# A helical minibinder against diphthamide biosynthesis protein 3

The binder covered a surface of loops and short strands on diphthamide biosynthesis protein 3 from Trypanosomatidae, where an aromatic stretch near the amino terminus lay beside two cysteine-bearing loops. All structures and binding outcomes here were computed by a model, and none was measured.

Target sequence: MEEFHYEEVQLSEMTLEDGVLRFPCPCGDLFELLLEDFISGSDVAQCPTCSLTIKVLFSKEEKNHFLALNTVGDVCAAAA

Starting binder, 90 residues: SLSMALVDALTKMIERARELEREAPEEARRIIDELERIRREVERDFDEAERRLSSEELMEEEMRLFKKYIRKIREMYRKIMRLEEKIRSR

Backbone model:
């Protein structure tokens, strides 16, 4: 799959907005990776317009830290 | 398929470049013409590989072609971005 991606992009280079990780696509749209899919183990963002993909690069620690910062309210609500 | 992903991307890049024709018709047309040529080359190269190669050889060749055309797409993307910036700075 690595050879099939347009680019490999660090998680820190992605923009998170409204539950979606995004990065600019050459076609003029944005590569998108839903946060729920990222949580479930996906590391591929796909452009909804042209079908190119990018691979999101991160360490296990980076992923865990990122999720702790961006899902704490959801986890707390579920536990309560 | 890999070829359909490349063709689709090139088609959308052509549409993006056409948005620039109003402000920069000659430069945008050069970009569009080159993108159209690349798209035809993608279609030709992948079709030829499918006709000539066994299934084992085909996968390796399709990966090679994909990498080749991703480099060309990156080059064309830089040209589009430069033209967009040029237009915005007017």

The binder's first and third helices faced target Glu3 to Tyr6, Cys25 to Gly28, and Thr49 to Leu52. Each mutant was made from, and compared with, the best design so far, called the working design.

1. Changing arginine 16 to valine made predicted affinity fall sharply. From the first helix, the arginine had hydrogen-bonded to the backbone of target Cys25 and Pro26, which a short hydrocarbon side chain cannot do. The model could not place this mutant reliably.

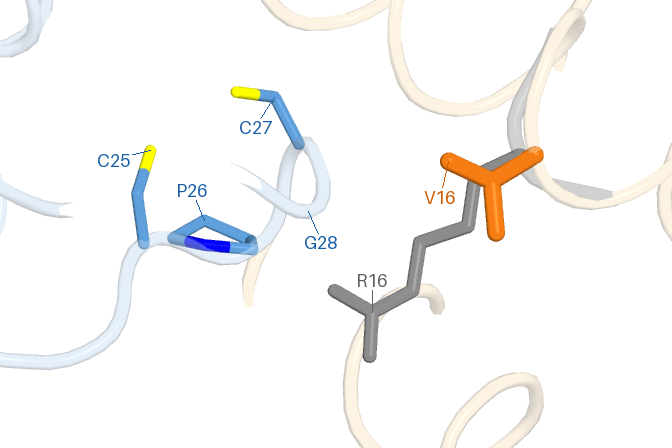
Arginine 16 (gray) to valine (orange), overlaid on the earlier pose, with target Cys25 to Gly28 in blue. Here and below, any dashes link polar atoms that lie close in one sampled model; the text counts only contacts that most of the models share.

2. Lysine 12 to tyrosine ranked far worse. The lysine, also in the first helix, had lain against target Cys27 and Thr49. A rigid ring may fit poorly there, but the mutant's position was too uncertain to tell.

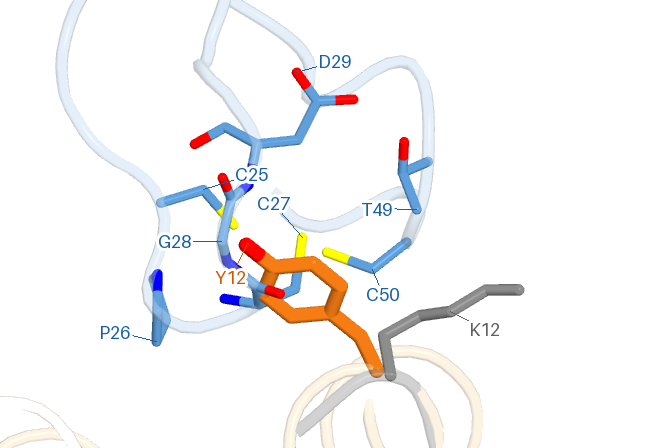
Lysine 12 to tyrosine, overlaid on the earlier pose, near target Cys27, Thr49 and Cys50.

3. Leucine 2 to proline was predicted to strengthen binding and entered the working design. Both residues touched target Phe4, and binder Phe66 gained contact with target His5. Proline is usually tolerated at the start of a helix, and here it may have subtly adjusted the fit.

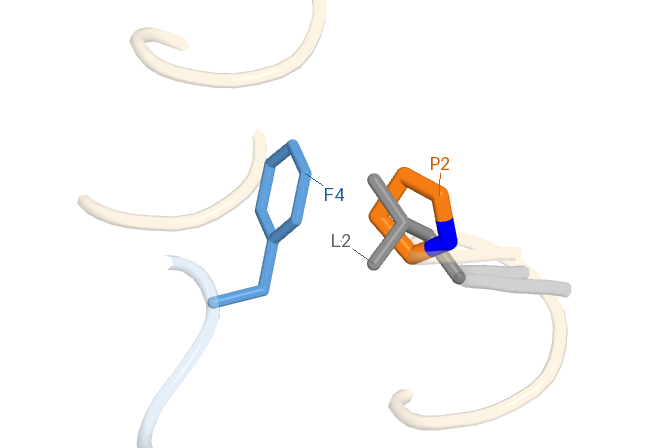
Leucine 2 to proline, beside target Phe4.

4. Aspartate 8 to phenylalanine was predicted to be harmful. This first-helix position still met target Cys50, but binder Arg16 lost its hydrogen bond to the backbone of target Cys25. The bulky ring may have shifted the helix against the loops.

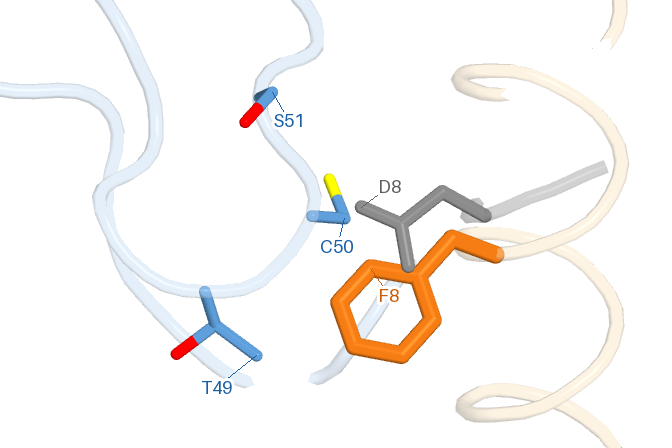
Aspartate 8 to phenylalanine, with target Thr49, Cys50 and Ser51.

5. Isoleucine 70 to valine left predicted affinity about level and was not kept. Either side chain reached target Tyr6 from the third helix, suggesting that isoleucine's extra carbon added little.

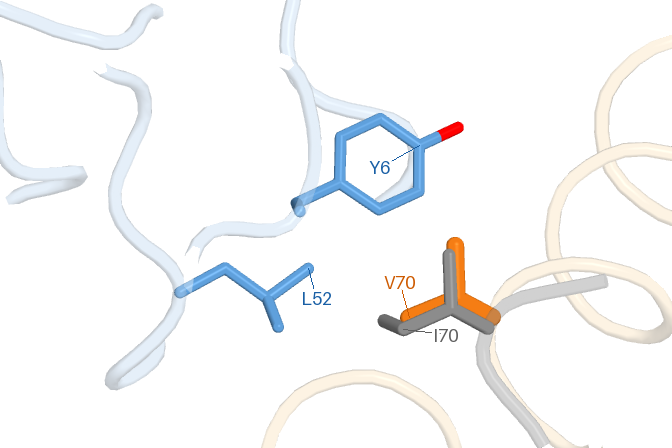
Isoleucine 70 to valine, with target Tyr6 and Leu52.

6. Glutamate 62 to isoleucine with isoleucine 70 to phenylalanine ranked far worse. Binder position 62 lost a faint contact with target Phe4, while the new ring spread across target Phe4, His5, Tyr6 and Leu52. Binder Pro2 and Met63 lost contacts, and binder Arg16 lost its bond to target Cys25. The ring may have wedged the surfaces apart, although neither change was tested alone.

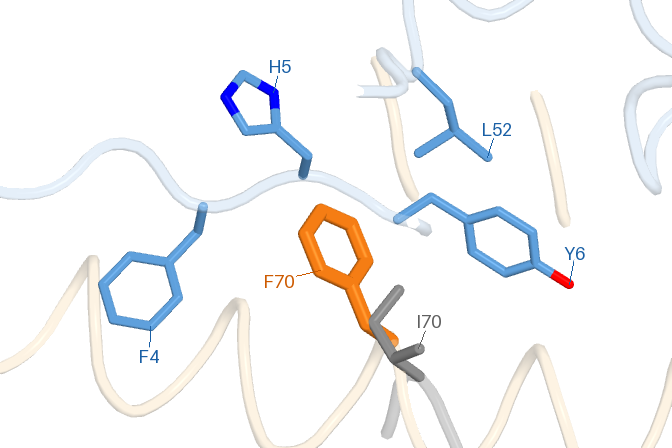
Isoleucine 70 to phenylalanine, among target Phe4, His5, Tyr6 and Leu52.

7. With alanine 5 to methionine and arginine 74 to lysine, predicted affinity rose, and both changes were kept. In the first helix, alanine had only grazed target Ser51 and Leu52, whereas methionine settled against target Phe4 and Ser51. In the third, lysine still touched target Tyr6 but lacked arginine's hydrogen bond to its backbone. Better packing may have outweighed that loss, but the credit belongs to the pair.

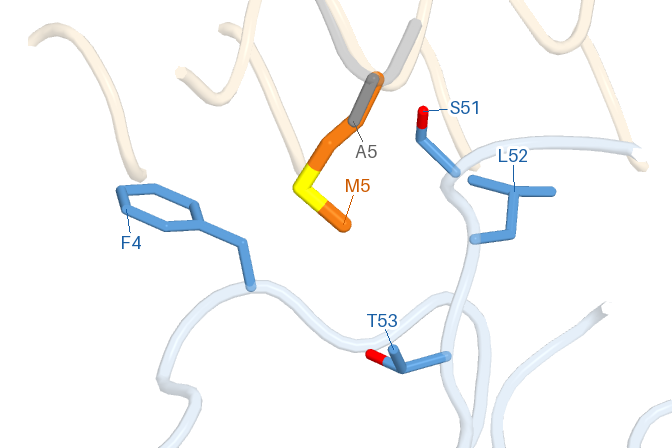
Alanine 5 to methionine, with target Phe4, Ser51, Leu52 and Thr53.

8. Alanine 9 to glutamine plus arginine 16 to alanine was much less likely to bind, by the model. Glutamine extended from the first helix to target Pro26, Cys27 and Cys50 while keeping target Leu52. Binder Ala16, however, only brushed target Cys27, and arginine's hydrogen bonds were gone. The added contacts apparently could not replace them, and may themselves have caused crowding.

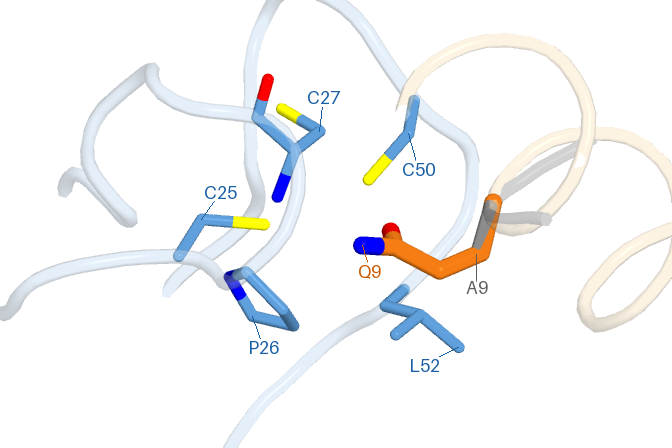
Alanine 9 to glutamine, with target Pro26, Cys27, Cys50 and Leu52.

9. Methionine 63 to glutamate with tyrosine 77 to histidine was predicted to be harmless, though neither third-helix change was adopted. Glutamate stayed on target Phe4 but lost target Glu3, as might be expected of like charges. Histidine preserved tyrosine's contact with target Pro26, perhaps because either flat ring can lie against a proline.

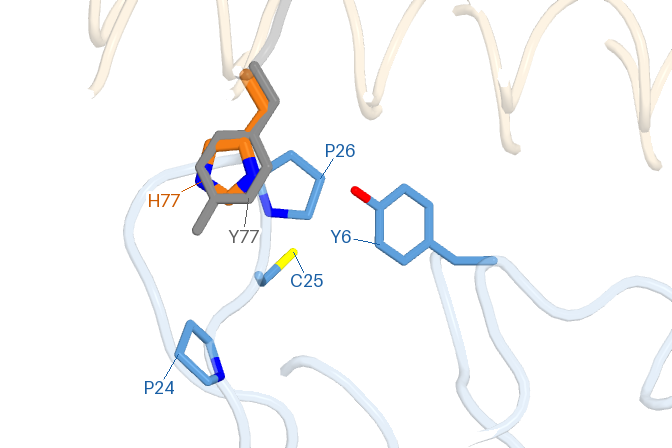
Tyrosine 77 to histidine, with target Tyr6 and Pro24 to Pro26.

10. Isoleucine 73 to methionine ranked about the same, so the working design stood. This third-helix position exchanged contact with target Pro26 for target Tyr6, apparently an even trade between hydrophobic partners.

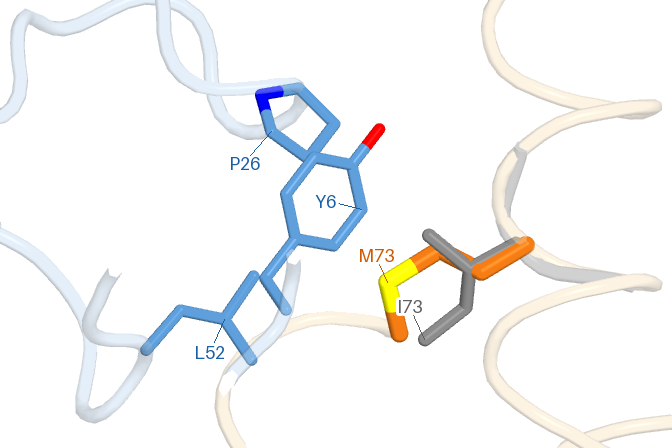
Isoleucine 73 to methionine, with target Tyr6, Pro26 and Leu52.

11. Combining methionine 63 to glutamate with isoleucine 70 to valine hardly moved predicted affinity, and the pair was set aside. Contact with target Glu3 again disappeared, while target Phe4 and Tyr6 remained covered. Those aromatic contacts probably mattered more.

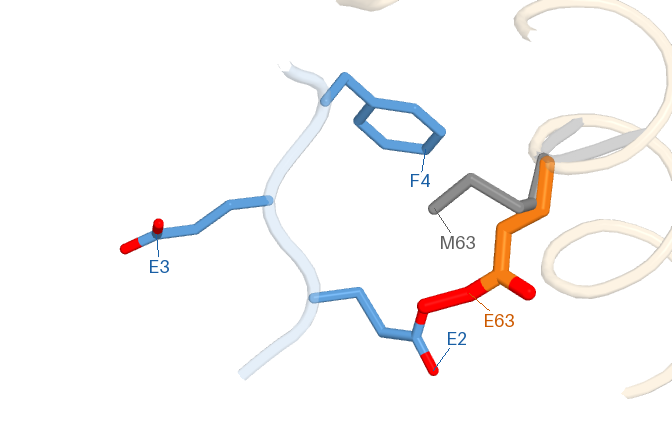
Methionine 63 to glutamate, with target Glu2, Glu3 and Phe4.

12. Proline 2 to valine with arginine 16 to isoleucine was predicted to weaken binding greatly. Valine still met target Phe4, but isoleucine merely skimmed target Pro26 to Gly28, without hydrogen bonding. Binder Met5 also left target Phe4, and binder Asp8 lost a hydrogen bond to target Ser51. Given mutant 1, removing the arginine was the likelier cause.

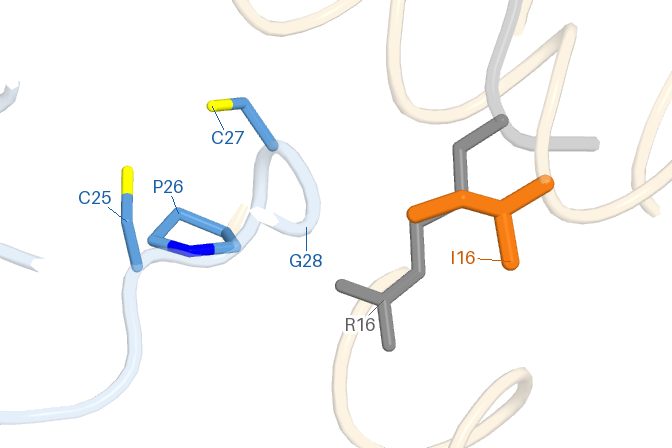
Arginine 16 to isoleucine, beside target Cys25 to Gly28.

13. After changing proline 2 to aspartate and tyrosine 77 to glutamine, predicted affinity fell. Contacts with target Phe4 and Pro26 persisted, and glutamine even added a hydrogen bond to target Tyr6. The contacts did not explain the decline, and either change could have been responsible.

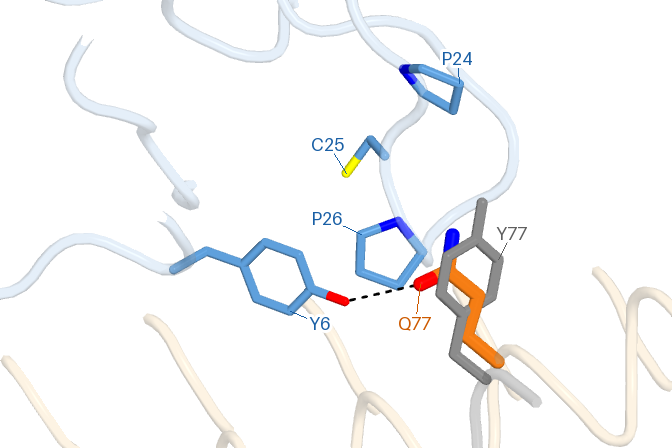
Tyrosine 77 to glutamine, with target Tyr6 and Pro24 to Pro26.

14. Methionine 63 to lysine with isoleucine 70 to valine ranked roughly level and was not carried forward. Lysine formed a salt bridge with target Glu3 and still touched target Phe4, which binder Met59 now reached too. Valine stayed on target Tyr6. Salt bridges often repay little more than the cost of removing water from their charges, which may have applied here.

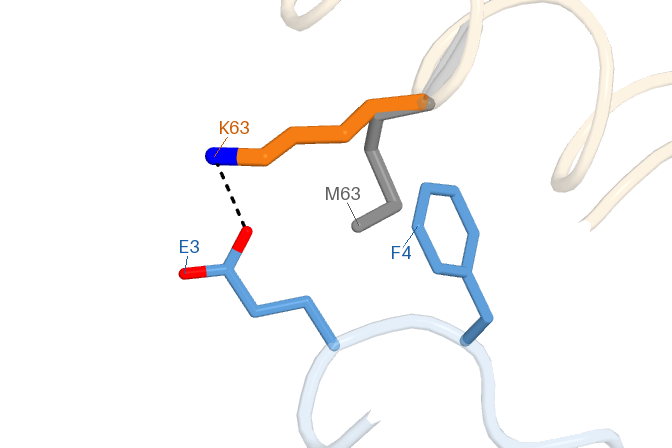
Methionine 63 to lysine, with target Glu3 and Phe4.

15. Phenylalanine 66 to tyrosine with lysine 74 to alanine was predicted to be very harmful. From the third helix, phenylalanine had covered target Phe4 and His5, and lysine target Tyr6. No dependable arrangement emerged for the mutant, so a buried hydroxyl or the loss of lysine's packing remained only possible explanations.

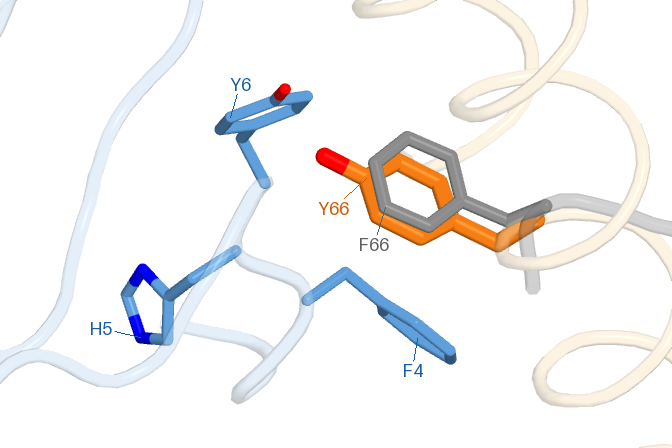
Phenylalanine 66 to tyrosine, with target Phe4, His5 and Tyr6.

16. Isoleucine 80 to arginine was predicted to be helpful and joined the working design. Isoleucine had made no consistent target contact, but arginine reached from the third helix to hydrogen-bond with the backbone of target Pro26. Binder Arg16 shifted its bond from there to the backbone of target Gly28, and binder Lys12 lost target Cys27. A second long hydrogen-bond donor seemed to suit this loop.

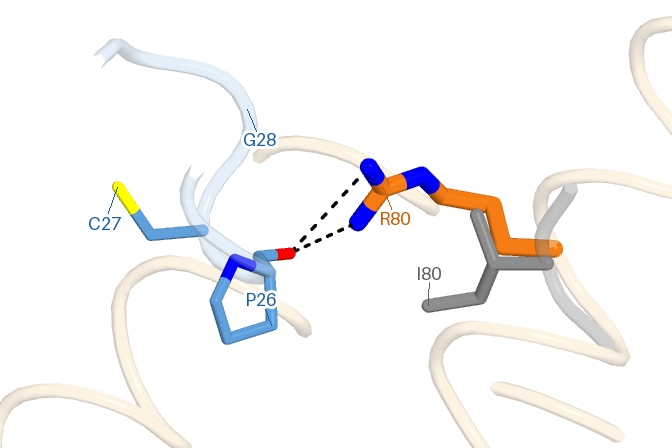
Isoleucine 80 to arginine, with target Pro26, Cys27 and Gly28.

17. Methionine 63 to glutamate, now alone, was predicted to be neutral and was not retained. Glutamate kept target Phe4 and gave up target Glu3, while binder Glu62 lost its contact with target Phe4. This supported the tolerance at position 63 that the paired changes had suggested.

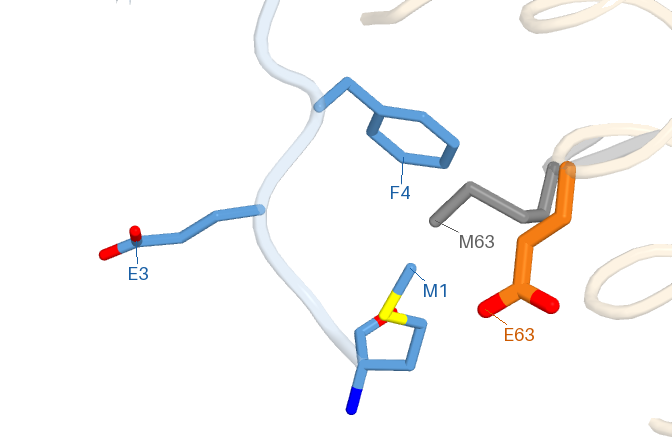
Methionine 63 to glutamate, with target Met1, Glu3 and Phe4.

18. Phenylalanine 66 to isoleucine made binding less likely, by the model. Isoleucine reached target Phe4 but not His5. Binder Glu62 and Met63 also came away from target Phe4, and binder Asp8 no longer rested against target Ser51. The broad ring may have helped seat the surrounding interface.

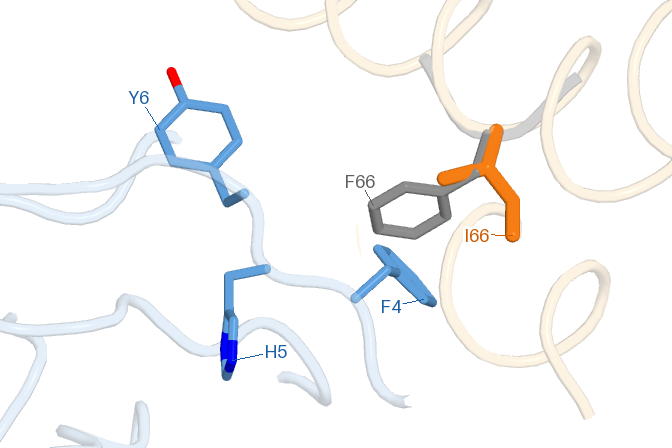
Phenylalanine 66 to isoleucine, with target Phe4, His5 and Tyr6.

19. Alanine 9 to leucine ranked worse. Leucine added target Pro26 and Cys27 to the existing contact with target Leu52, and binder Lys12 regained target Cys27. However, binder Asp8 lost packing and a hydrogen bond with target Ser51, suggesting that the larger side chain propped the helix away from that loop.

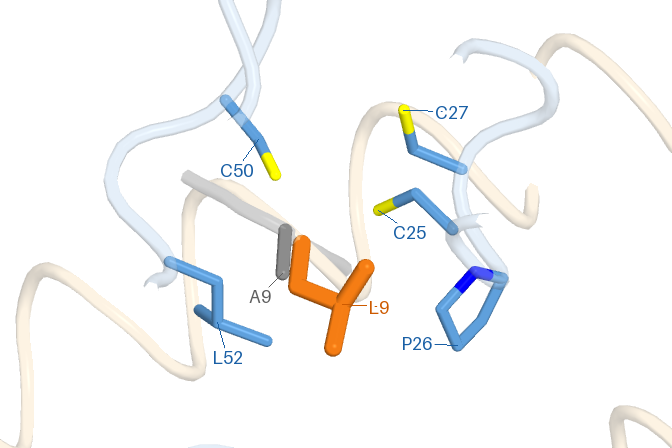
Alanine 9 to leucine, with target Pro26, Cys27, Cys50 and Leu52.

The best design was mutant 16, which ranked far better than the start and had a confidently predicted interface. It carried leucine 2 to proline, alanine 5 to methionine, arginine 74 to lysine and isoleucine 80 to arginine.

Final sequence: SPSMMLVDALTKMIERARELEREAPEEARRIIDELERIRREVERDFDEAERRLSSEELMEEEMRLFKKYIRKIKEMYRKRMRLEEKIRSR

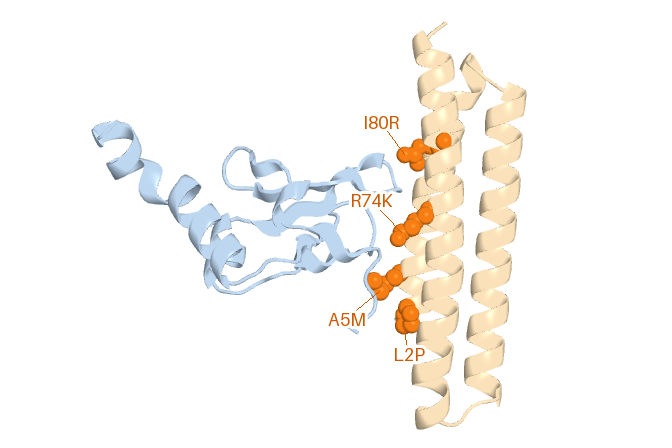
The final complex, with the target pale blue, the binder pale orange and side chains that differ from the start as orange spheres.

For this target, the predictions favored long hydrogen-bond donors facing the backbone of its Cys25 to Gly28 segment, supplied by binder Arg16 and Arg80. Every mutant lacking Arg16 ranked far worse. They also favored nonpolar cover for target Phe4 to Tyr6, from binder Pro2, the ring of Phe66, and isoleucine or valine at 70, with binder Met5 and Lys74 supported as a pair. Facing target Thr49 to Leu52, they preferred aspartate at binder position 8, a small alanine at 9 and a flexible lysine at 12.

Binder position 63 tolerated either charge, 73 accepted methionine, and 77 may prefer a ring against target Pro26. The predictions argued against large hydrophobic or aromatic replacements at 8, 9 and 12, and probably against a ring at 70, where touching more of the target came with losses elsewhere in the interface.